The starting design is a 67-residue minibinder that finds no well-defined position on its target, an ACT domain-containing protein from Oscillospiraceae. All structures and outcomes here come from comparing computed models, not from measurement.

Target: MSDSDIRHSERFAVVSCDVLPEVFLKVMEVKRLLACGEEKSSASACKRADISRSAFYKYRDSVFTYEEKLKGRIVSLYAVLRDNPGVLSSLLSCLHKCNANVLTLNQSVPIDGAAAVTVTVKLSGGPMDGATLRKEVCSVEGVVEARLISEE

Starting design: GRSVAELLAEARRALRRAVRESDGTSLSPDVLPFFEDPDFASEEDWEEFVRGFVRLWHEARREVAAQ

Structure prediction before any mutation:
Amino acid sequence: MSDSDIRHSERFAVVSCDVLPEVFLKVMEVKRLLACGEEKSSASACKRADISRSAFYKYRDSVFTYEEKLKGRIVSLYAVLRDNPGVLSSLLSCLHKCNANVLTLNQSVPIDGAAAVTVTVKLSGGPMDGATLRKEVCSVEGVVEARLISEE
Amino acid sequence: GRSVAELLAEARRALRRAVRESDGTSLSPDVLPFFEDPDFASEEDWEEFVRGFVRLWHEARREVAAQ
């Protein structure tokens, strides 16, 4: 039996593109053409990738690149910030540079010169994940610690 | 797009209202879109806006706490 995938109850697997049927490669190419803006409609993208629109829609929500599957992740972080004027803005700038769109932000009243911040973000593509985002936040001057609370 | 100063002037009133309604511990949905606005001409303008926004938030929290 699939040794690692039984434990996840997910219906997805990660496989090399080299073993995929050509139709699935074409689905991913249509998605790439639309995402990068080389084509502006599914009709034109499907024509360019040599796949019917019906086949594209049949598999669109079942076949993803590895990067695409990570897209749109929701990450919640807990951070302790020194109570200095520029620390929170530096944190927000860090999140912006990581392409993390803030969905919620909560900051406690400072206690003993530090305030807890909880932030939830949506990662909008690329290789960034929650563990990497936490490390970037920990590197911000004035951030005492950061913890990953949840990741989609 | 709109200038940083214009956006901060608009945000000031919204922040004061939001802080009173939430006791200053969280930002209401009404104010979160201000700093996600894609209209900024440059990253420097976005960073200037974020610094001003955070300053205004802290000012509003102090004003409400003083009442």

Mutations are always in the binder, and residues numbered above 67 belong to the target. Each mutant is compared with the baseline, the best design so far.

## Mutant 1

Problem: With no settled contacts to start from, what do S to T at position 26 and E to Q at 47 do?

Solution: Predicted affinity barely moves. The binder's placement stays uncertain, and the baseline stands.

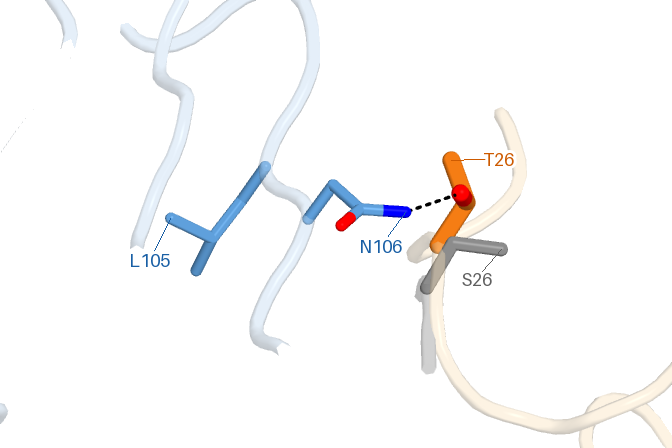
S to T at position 26 near L105 and N106, with the old side chain gray, the new orange and target residues blue. Each close-up shows one of several predicted models, with close polar atoms joined by dashes; the text follows the consensus of the predictions, so the two can differ.

## Mutant 2

Problem: What about two loop mutations, E to A at position 36 and D to P at 39?

Solution: Predicted affinity is again level. Removing these charges leaves the binder unsettled, and neither mutation is kept.

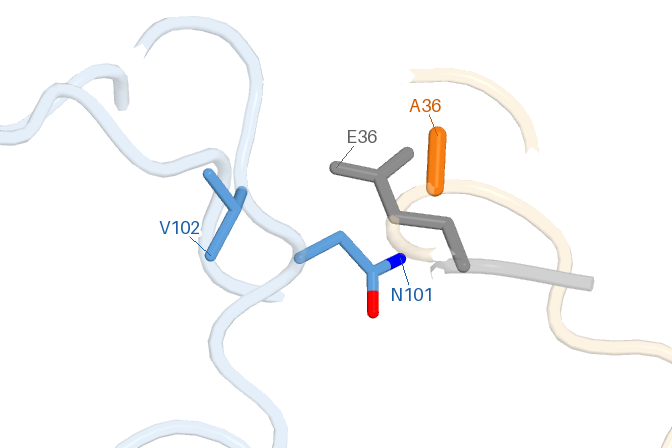
E to A at position 36 near N101 and V102, with the old binder overlaid on the new pose.

## Mutant 3

Problem: What follows from L to Y at position 32, D to N at 39, V to N at 50 and H to D at 58?

Solution: Predicted affinity rises sharply, making this the baseline. The binder now docks: Y32 lies against L103 and pairs with its backbone, while N50 hydrogen-bonds to S89 and S93 on the target helix. N39 and D58 make no lasting contact. An amide plausibly suits those serines better than valine, though no mutation is tested alone.

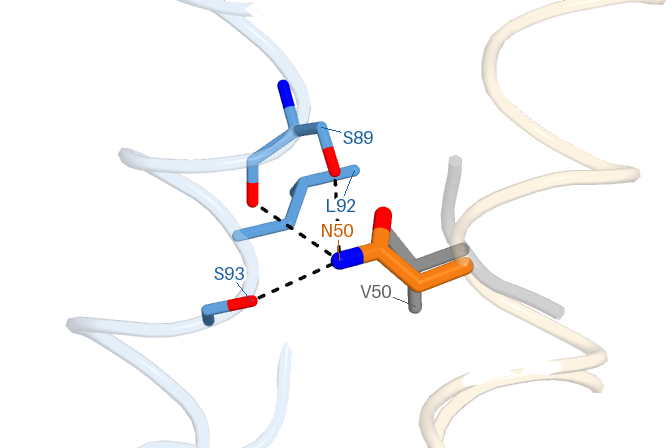
V to N at position 50, beside S89, L92 and S93.

## Mutant 4

Problem: S28 hydrogen-bonds to N106, and N50 to both serines. How do S to A at position 28 and N to M at 50 fare?

Solution: Predicted affinity falls steeply. A28 still touches N106 and M50 meets L92, but nonpolar contact apparently cannot replace the lost hydrogen bonds.

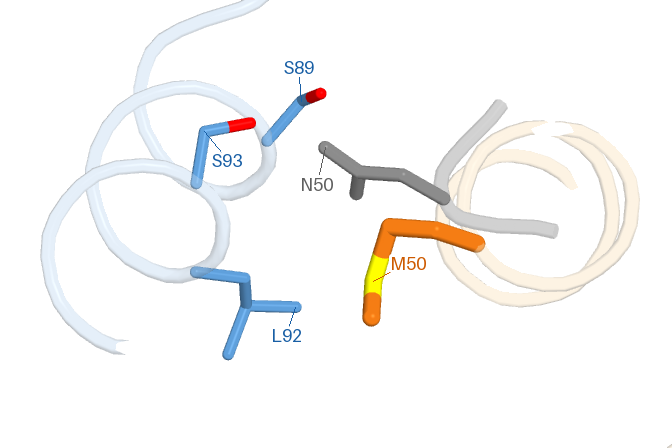
N to M at position 50, beside S89, L92 and S93.

## Mutant 5

Problem: L27 pairs with Q107's backbone, V31 touches T104, E43 hydrogen-bonds to H96, and R61 forms a salt bridge with D83. What comes of L to K at position 27, V to E at 31, E to M at 43 and R to K at 61?

Solution: There is a large fall in predicted affinity, and the binder loses its defined placement. Disturbing four contact sites together may be too much.

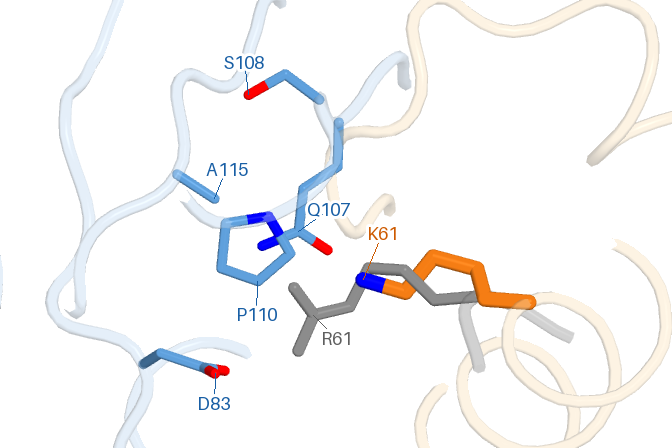
R to K at position 61, overlaid on the earlier pose near D83, Q107 and P110.

## Mutant 6

Problem: E36 grazes N101, while N50 holds the serines. What do E to T at position 36 and N to Y at 50 bring?

Solution: Predicted affinity drops heavily. Y50 rests against L92, S93 and H96 without the serine bonds, and W46 loses L92, suggesting that the ring crowds its neighbour.

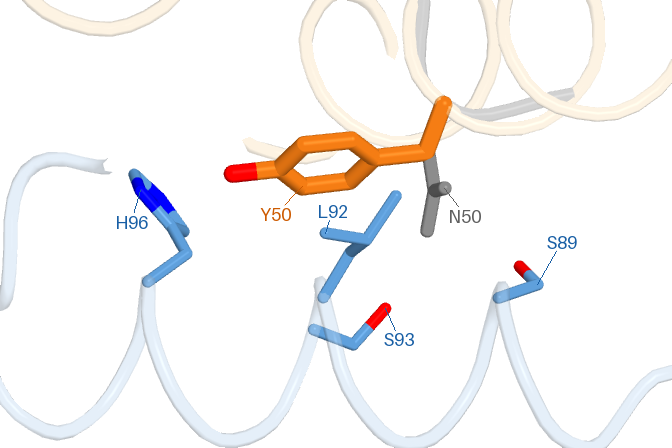
N to Y at position 50, among S89, L92, S93 and H96.

## Mutant 7

Problem: T25 and L27 make backbone hydrogen bonds with V109 and Q107. What happens with T to H at position 25 and L to S at 27?

Solution: Predicted affinity falls far below the baseline. Both positions lose steady contact, and F53 leaves L92. The original side chains may help hold the backbone in shape for pairing.

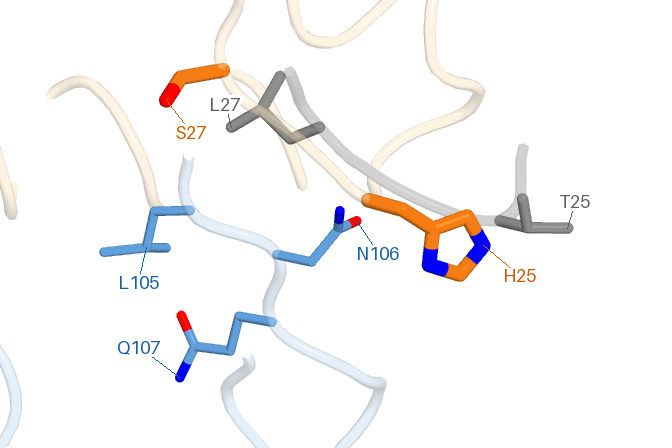
L to S at position 27 and T to H at 25 near L105 to Q107, with the old binder overlaid on the new pose.

## Mutant 8

Problem: Consider R to K at position 2, Y to R at 32, P to A at 38 and E to F at 47. Only Y32 has a steady partner, L103. What results?

Solution: Predicted affinity plunges, and no reliable docking remains. The contacts cannot show which mutation is responsible.

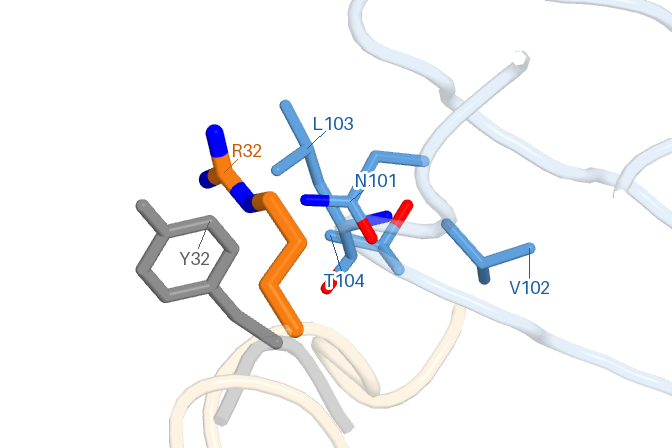
Y to R at position 32, overlaid on the earlier pose near N101 to T104.

## Mutant 9

Problem: R51 has no steady partner, whereas R61 engages D83, Q107 and P110. How do R to D at position 51 and R to H at 61 compare?

Solution: Predicted affinity rises, and both join the baseline. H61 gives up the salt bridge but still touches Q107 and P110 and hydrogen-bonds to S108's backbone. D51 brushes S89, and S26 gains a hydrogen bond to N106. The new bonds may help, but either mutation could be behind the gain.

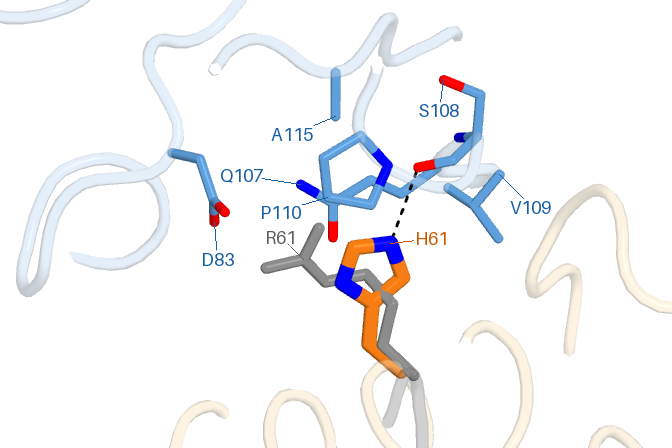
R to H at position 61, near D83, Q107, S108 and P110.

## Mutant 10

Problem: T25 pairs with V109, and S28 hydrogen-bonds to N106. What about T to Q at position 25 and S to I at 28?

Solution: A steep fall in predicted affinity follows. Q25 lets go of V109, and although I28 touches N106, that residue loses its bonds from positions 26 and 28. The thinner hydrogen-bond network is the likely cause.

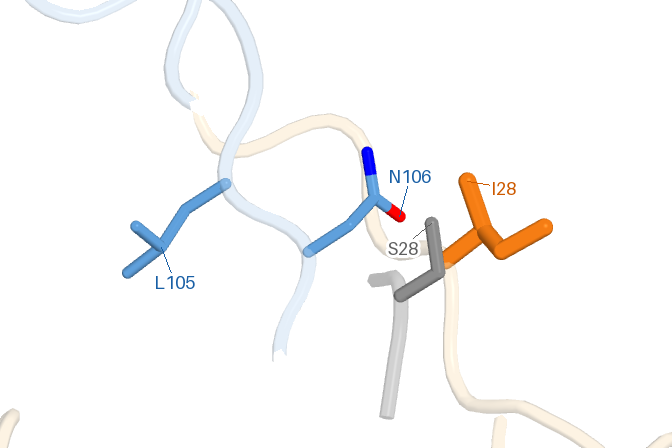
S to I at position 28, beside L105 and N106.

## Mutant 11

Problem: A5, in the first helix, has no lasting contact, and P29, in the strand, skims L105. What do A to P at position 5 and P to L at 29 do?

Solution: Predicted affinity rises greatly, and both are carried forward. L29 makes a backbone hydrogen bond with L105 and V31 gains one with L103, while P5 has no partner. Proline lacks a backbone NH, so replacing it at 29 probably lets the strands pair further.

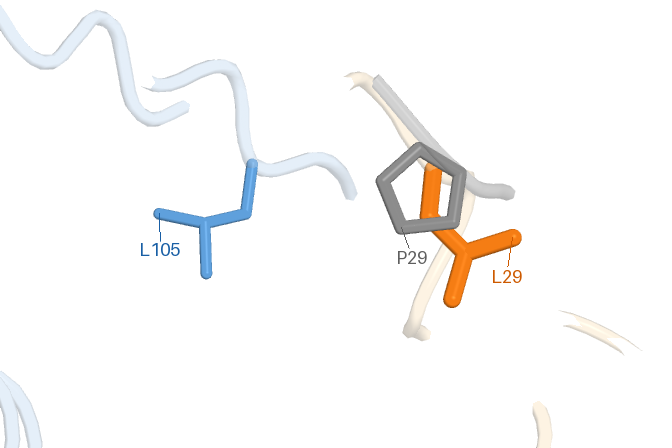
P to L at position 29, beside L105.

## Mutant 12

Problem: G24 grazes V109, V54 touches L88 and S89, W57 spans L88, L105 and Q107, and H61 bonds to S108. What comes of G to Y at position 24, V to H at 54, W to V at 57 and H to L at 61?

Solution: Predicted affinity falls. Y24 and H54 keep the same partners, but V57 reaches only L88 and L61 only Q107. Lost coverage and hydrogen bonds probably account for it.

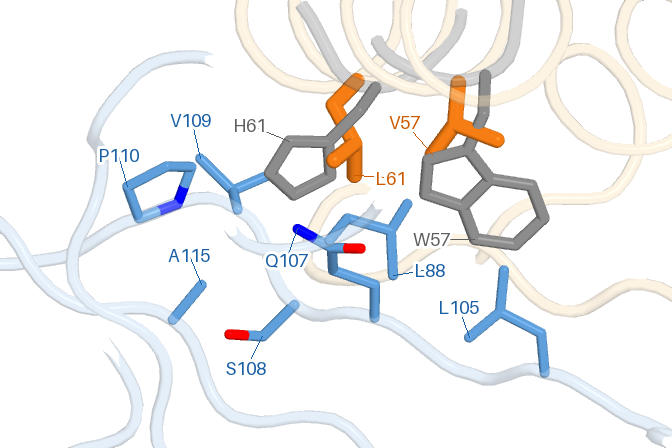
H to L at position 61 and W to V at 57, near L88, L105, Q107 and S108.

## Mutant 13

Problem: Y32 holds L103, while F35, D37 and D58 only skim the target. What follows Y to G at position 32, F to Y at 35, D to E at 37 and D to N at 58?

Solution: Predicted affinity holds steady, so the baseline stays. G32 retains the backbone bond to L103, suggesting the ring is dispensable here.

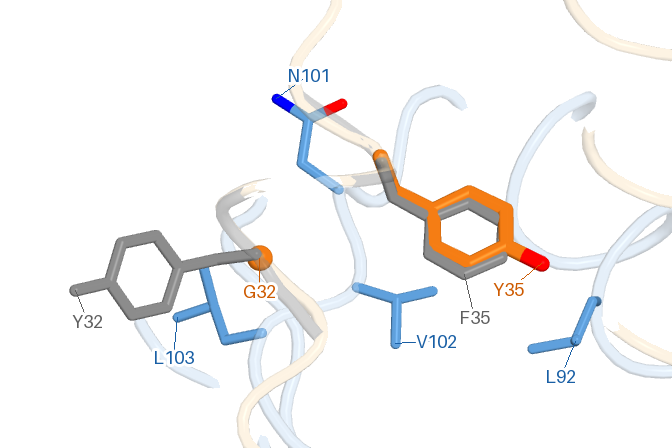
Y to G at position 32 and F to Y at 35, near L92, V102 and L103.

## Mutant 14

Problem: V31 and Y32 pair with L103, F53 brushes L105, and D58 brushes L88. How do V to L at position 31, Y to F at 32, F to Y at 53 and D to N at 58 fare?

Solution: Predicted affinity falls sharply. The backbone bonds survive and L31 even adds L105, so the contacts leave this unexplained.

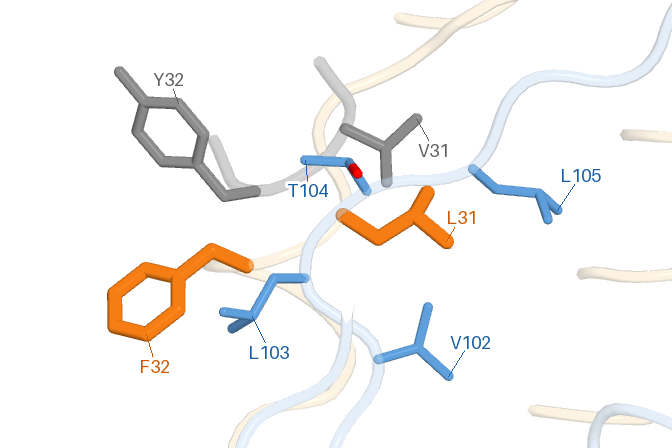
V to L at position 31 and Y to F at 32, along V102 to L105.

## Mutant 15

Problem: S26 bonds to N106 and L27 to Q107, while G24 and F35 touch lightly. What about G to D at position 24, S to Q at 26, L to R at 27 and F to K at 35?

Solution: The loss in predicted affinity is large. The strand slips by two residues, pairing R27 with V109, L29 with Q107 and V31 with L105, apparently a poorer alignment.

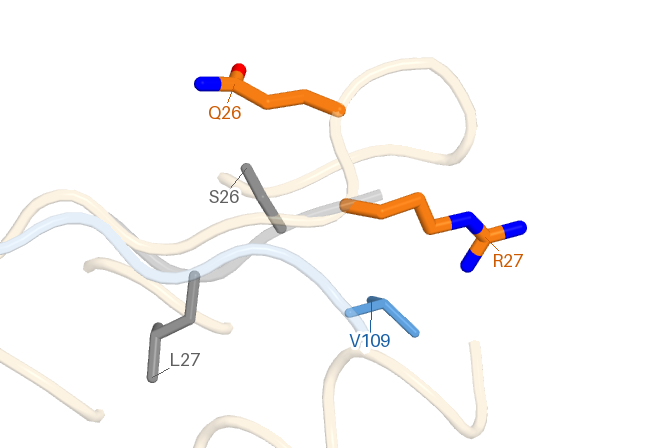
L to R at position 27 and S to Q at 26 near V109, with the old binder overlaid on the new pose.

## Mutant 16

Problem: L27 pairs with Q107, and N50 bonds to S89 and S93. What do L to G at position 27 and N to M at 50 do?

Solution: Predicted affinity tumbles. G27 loses its backbone bond, and M50 touches S89 and L92 without hydrogen bonding. A floppier strand and the missing serine bonds may both contribute.

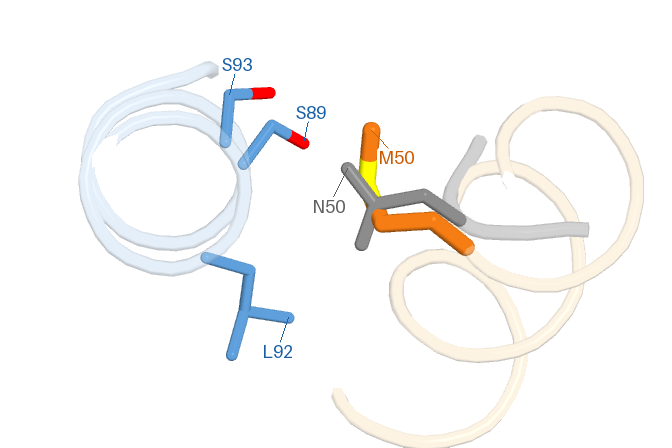
N to M at position 50, facing S89, L92 and S93.

## Mutant 17

Problem: With E36 grazing N101 and N50 holding the serines, what follows E to Q at position 36 and N to R at 50?

Solution: Predicted affinity is essentially unchanged, and neither is kept. R50 bonds to both serines, suggesting that these bonds matter more than side-chain size.

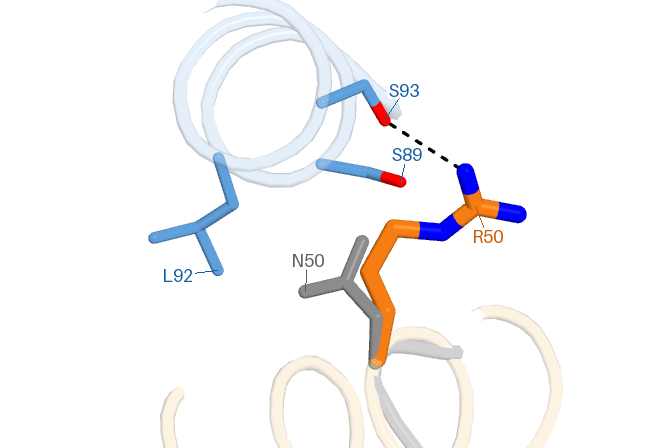
N to R at position 50, facing S89, L92 and S93.

## Mutant 18

Problem: E36 skims N101, and H61 meets Q107, S108 and P110. How do E to A at position 36 and H to R at 61 compare?

Solution: Predicted affinity stays level, and the baseline remains. R61 regains the D83 salt bridge and Q107 hydrogen bond, seemingly a fair trade. Histidine alone may therefore not explain mutant 9's gain.

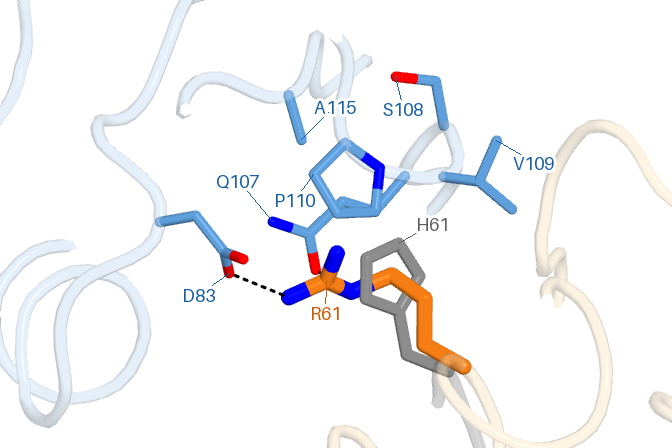
H to R at position 61, near D83, Q107, S108 and P110.

## Mutant 19

Problem: S26 hydrogen-bonds to N106, while W46 covers L92, S93 and H96 and bonds to H96. What comes of S to A at position 26 and W to I at 46?

Solution: Predicted affinity falls. A26 loses its bond, though S28 picks one up with N106. I46 reaches only H96, and N50 loses its bond to S89. Reduced contact with the target helix is a likely reason.

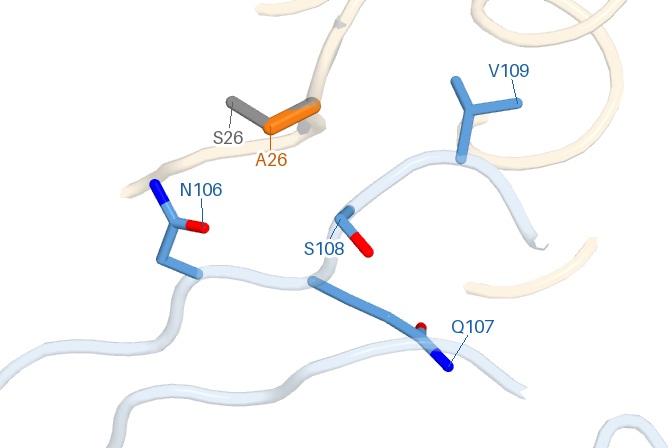
S to A at position 26, along N106 to V109.

## What the target wants

The best design is mutant 11, which includes the mutations of mutants 3 and 9. Its interface is confidently modelled, and its predicted affinity is far above the start's.

Final design: GRSVPELLAEARRALRRAVRESDGTSLSLDVYPFFEDPNFASEEDWEEFNDGFVRLWDEAHREVAAQ

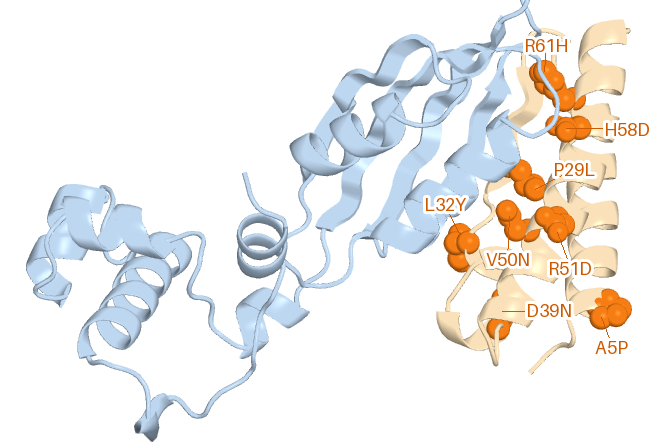
The final complex, with the target pale blue, the binder pale orange and side chains changed from the start as orange spheres.

The predictions favor a binder that pairs with the target's strand edge from L103 to V109, through backbone bonds at positions 25, 27, 29, 31 and 32. They prefer threonine at 25, leucine at 27 and 29, valine at 31, and small polar serines at 26 and 28 facing N106. Position 32 seems to contribute mainly its backbone.

On the binder's second helix, they favor E43 beside H96, broad tryptophans at 46 and 57, V54 against L88, asparagine or arginine at 50 to bond S89 and S93, and histidine or arginine at 61.

They argue against proline at 29, methionine or tyrosine at 50, smaller replacements for the tryptophans, and mutations that loosen or shift the strand. Because every mutant combines mutations, each single-position preference remains an inference.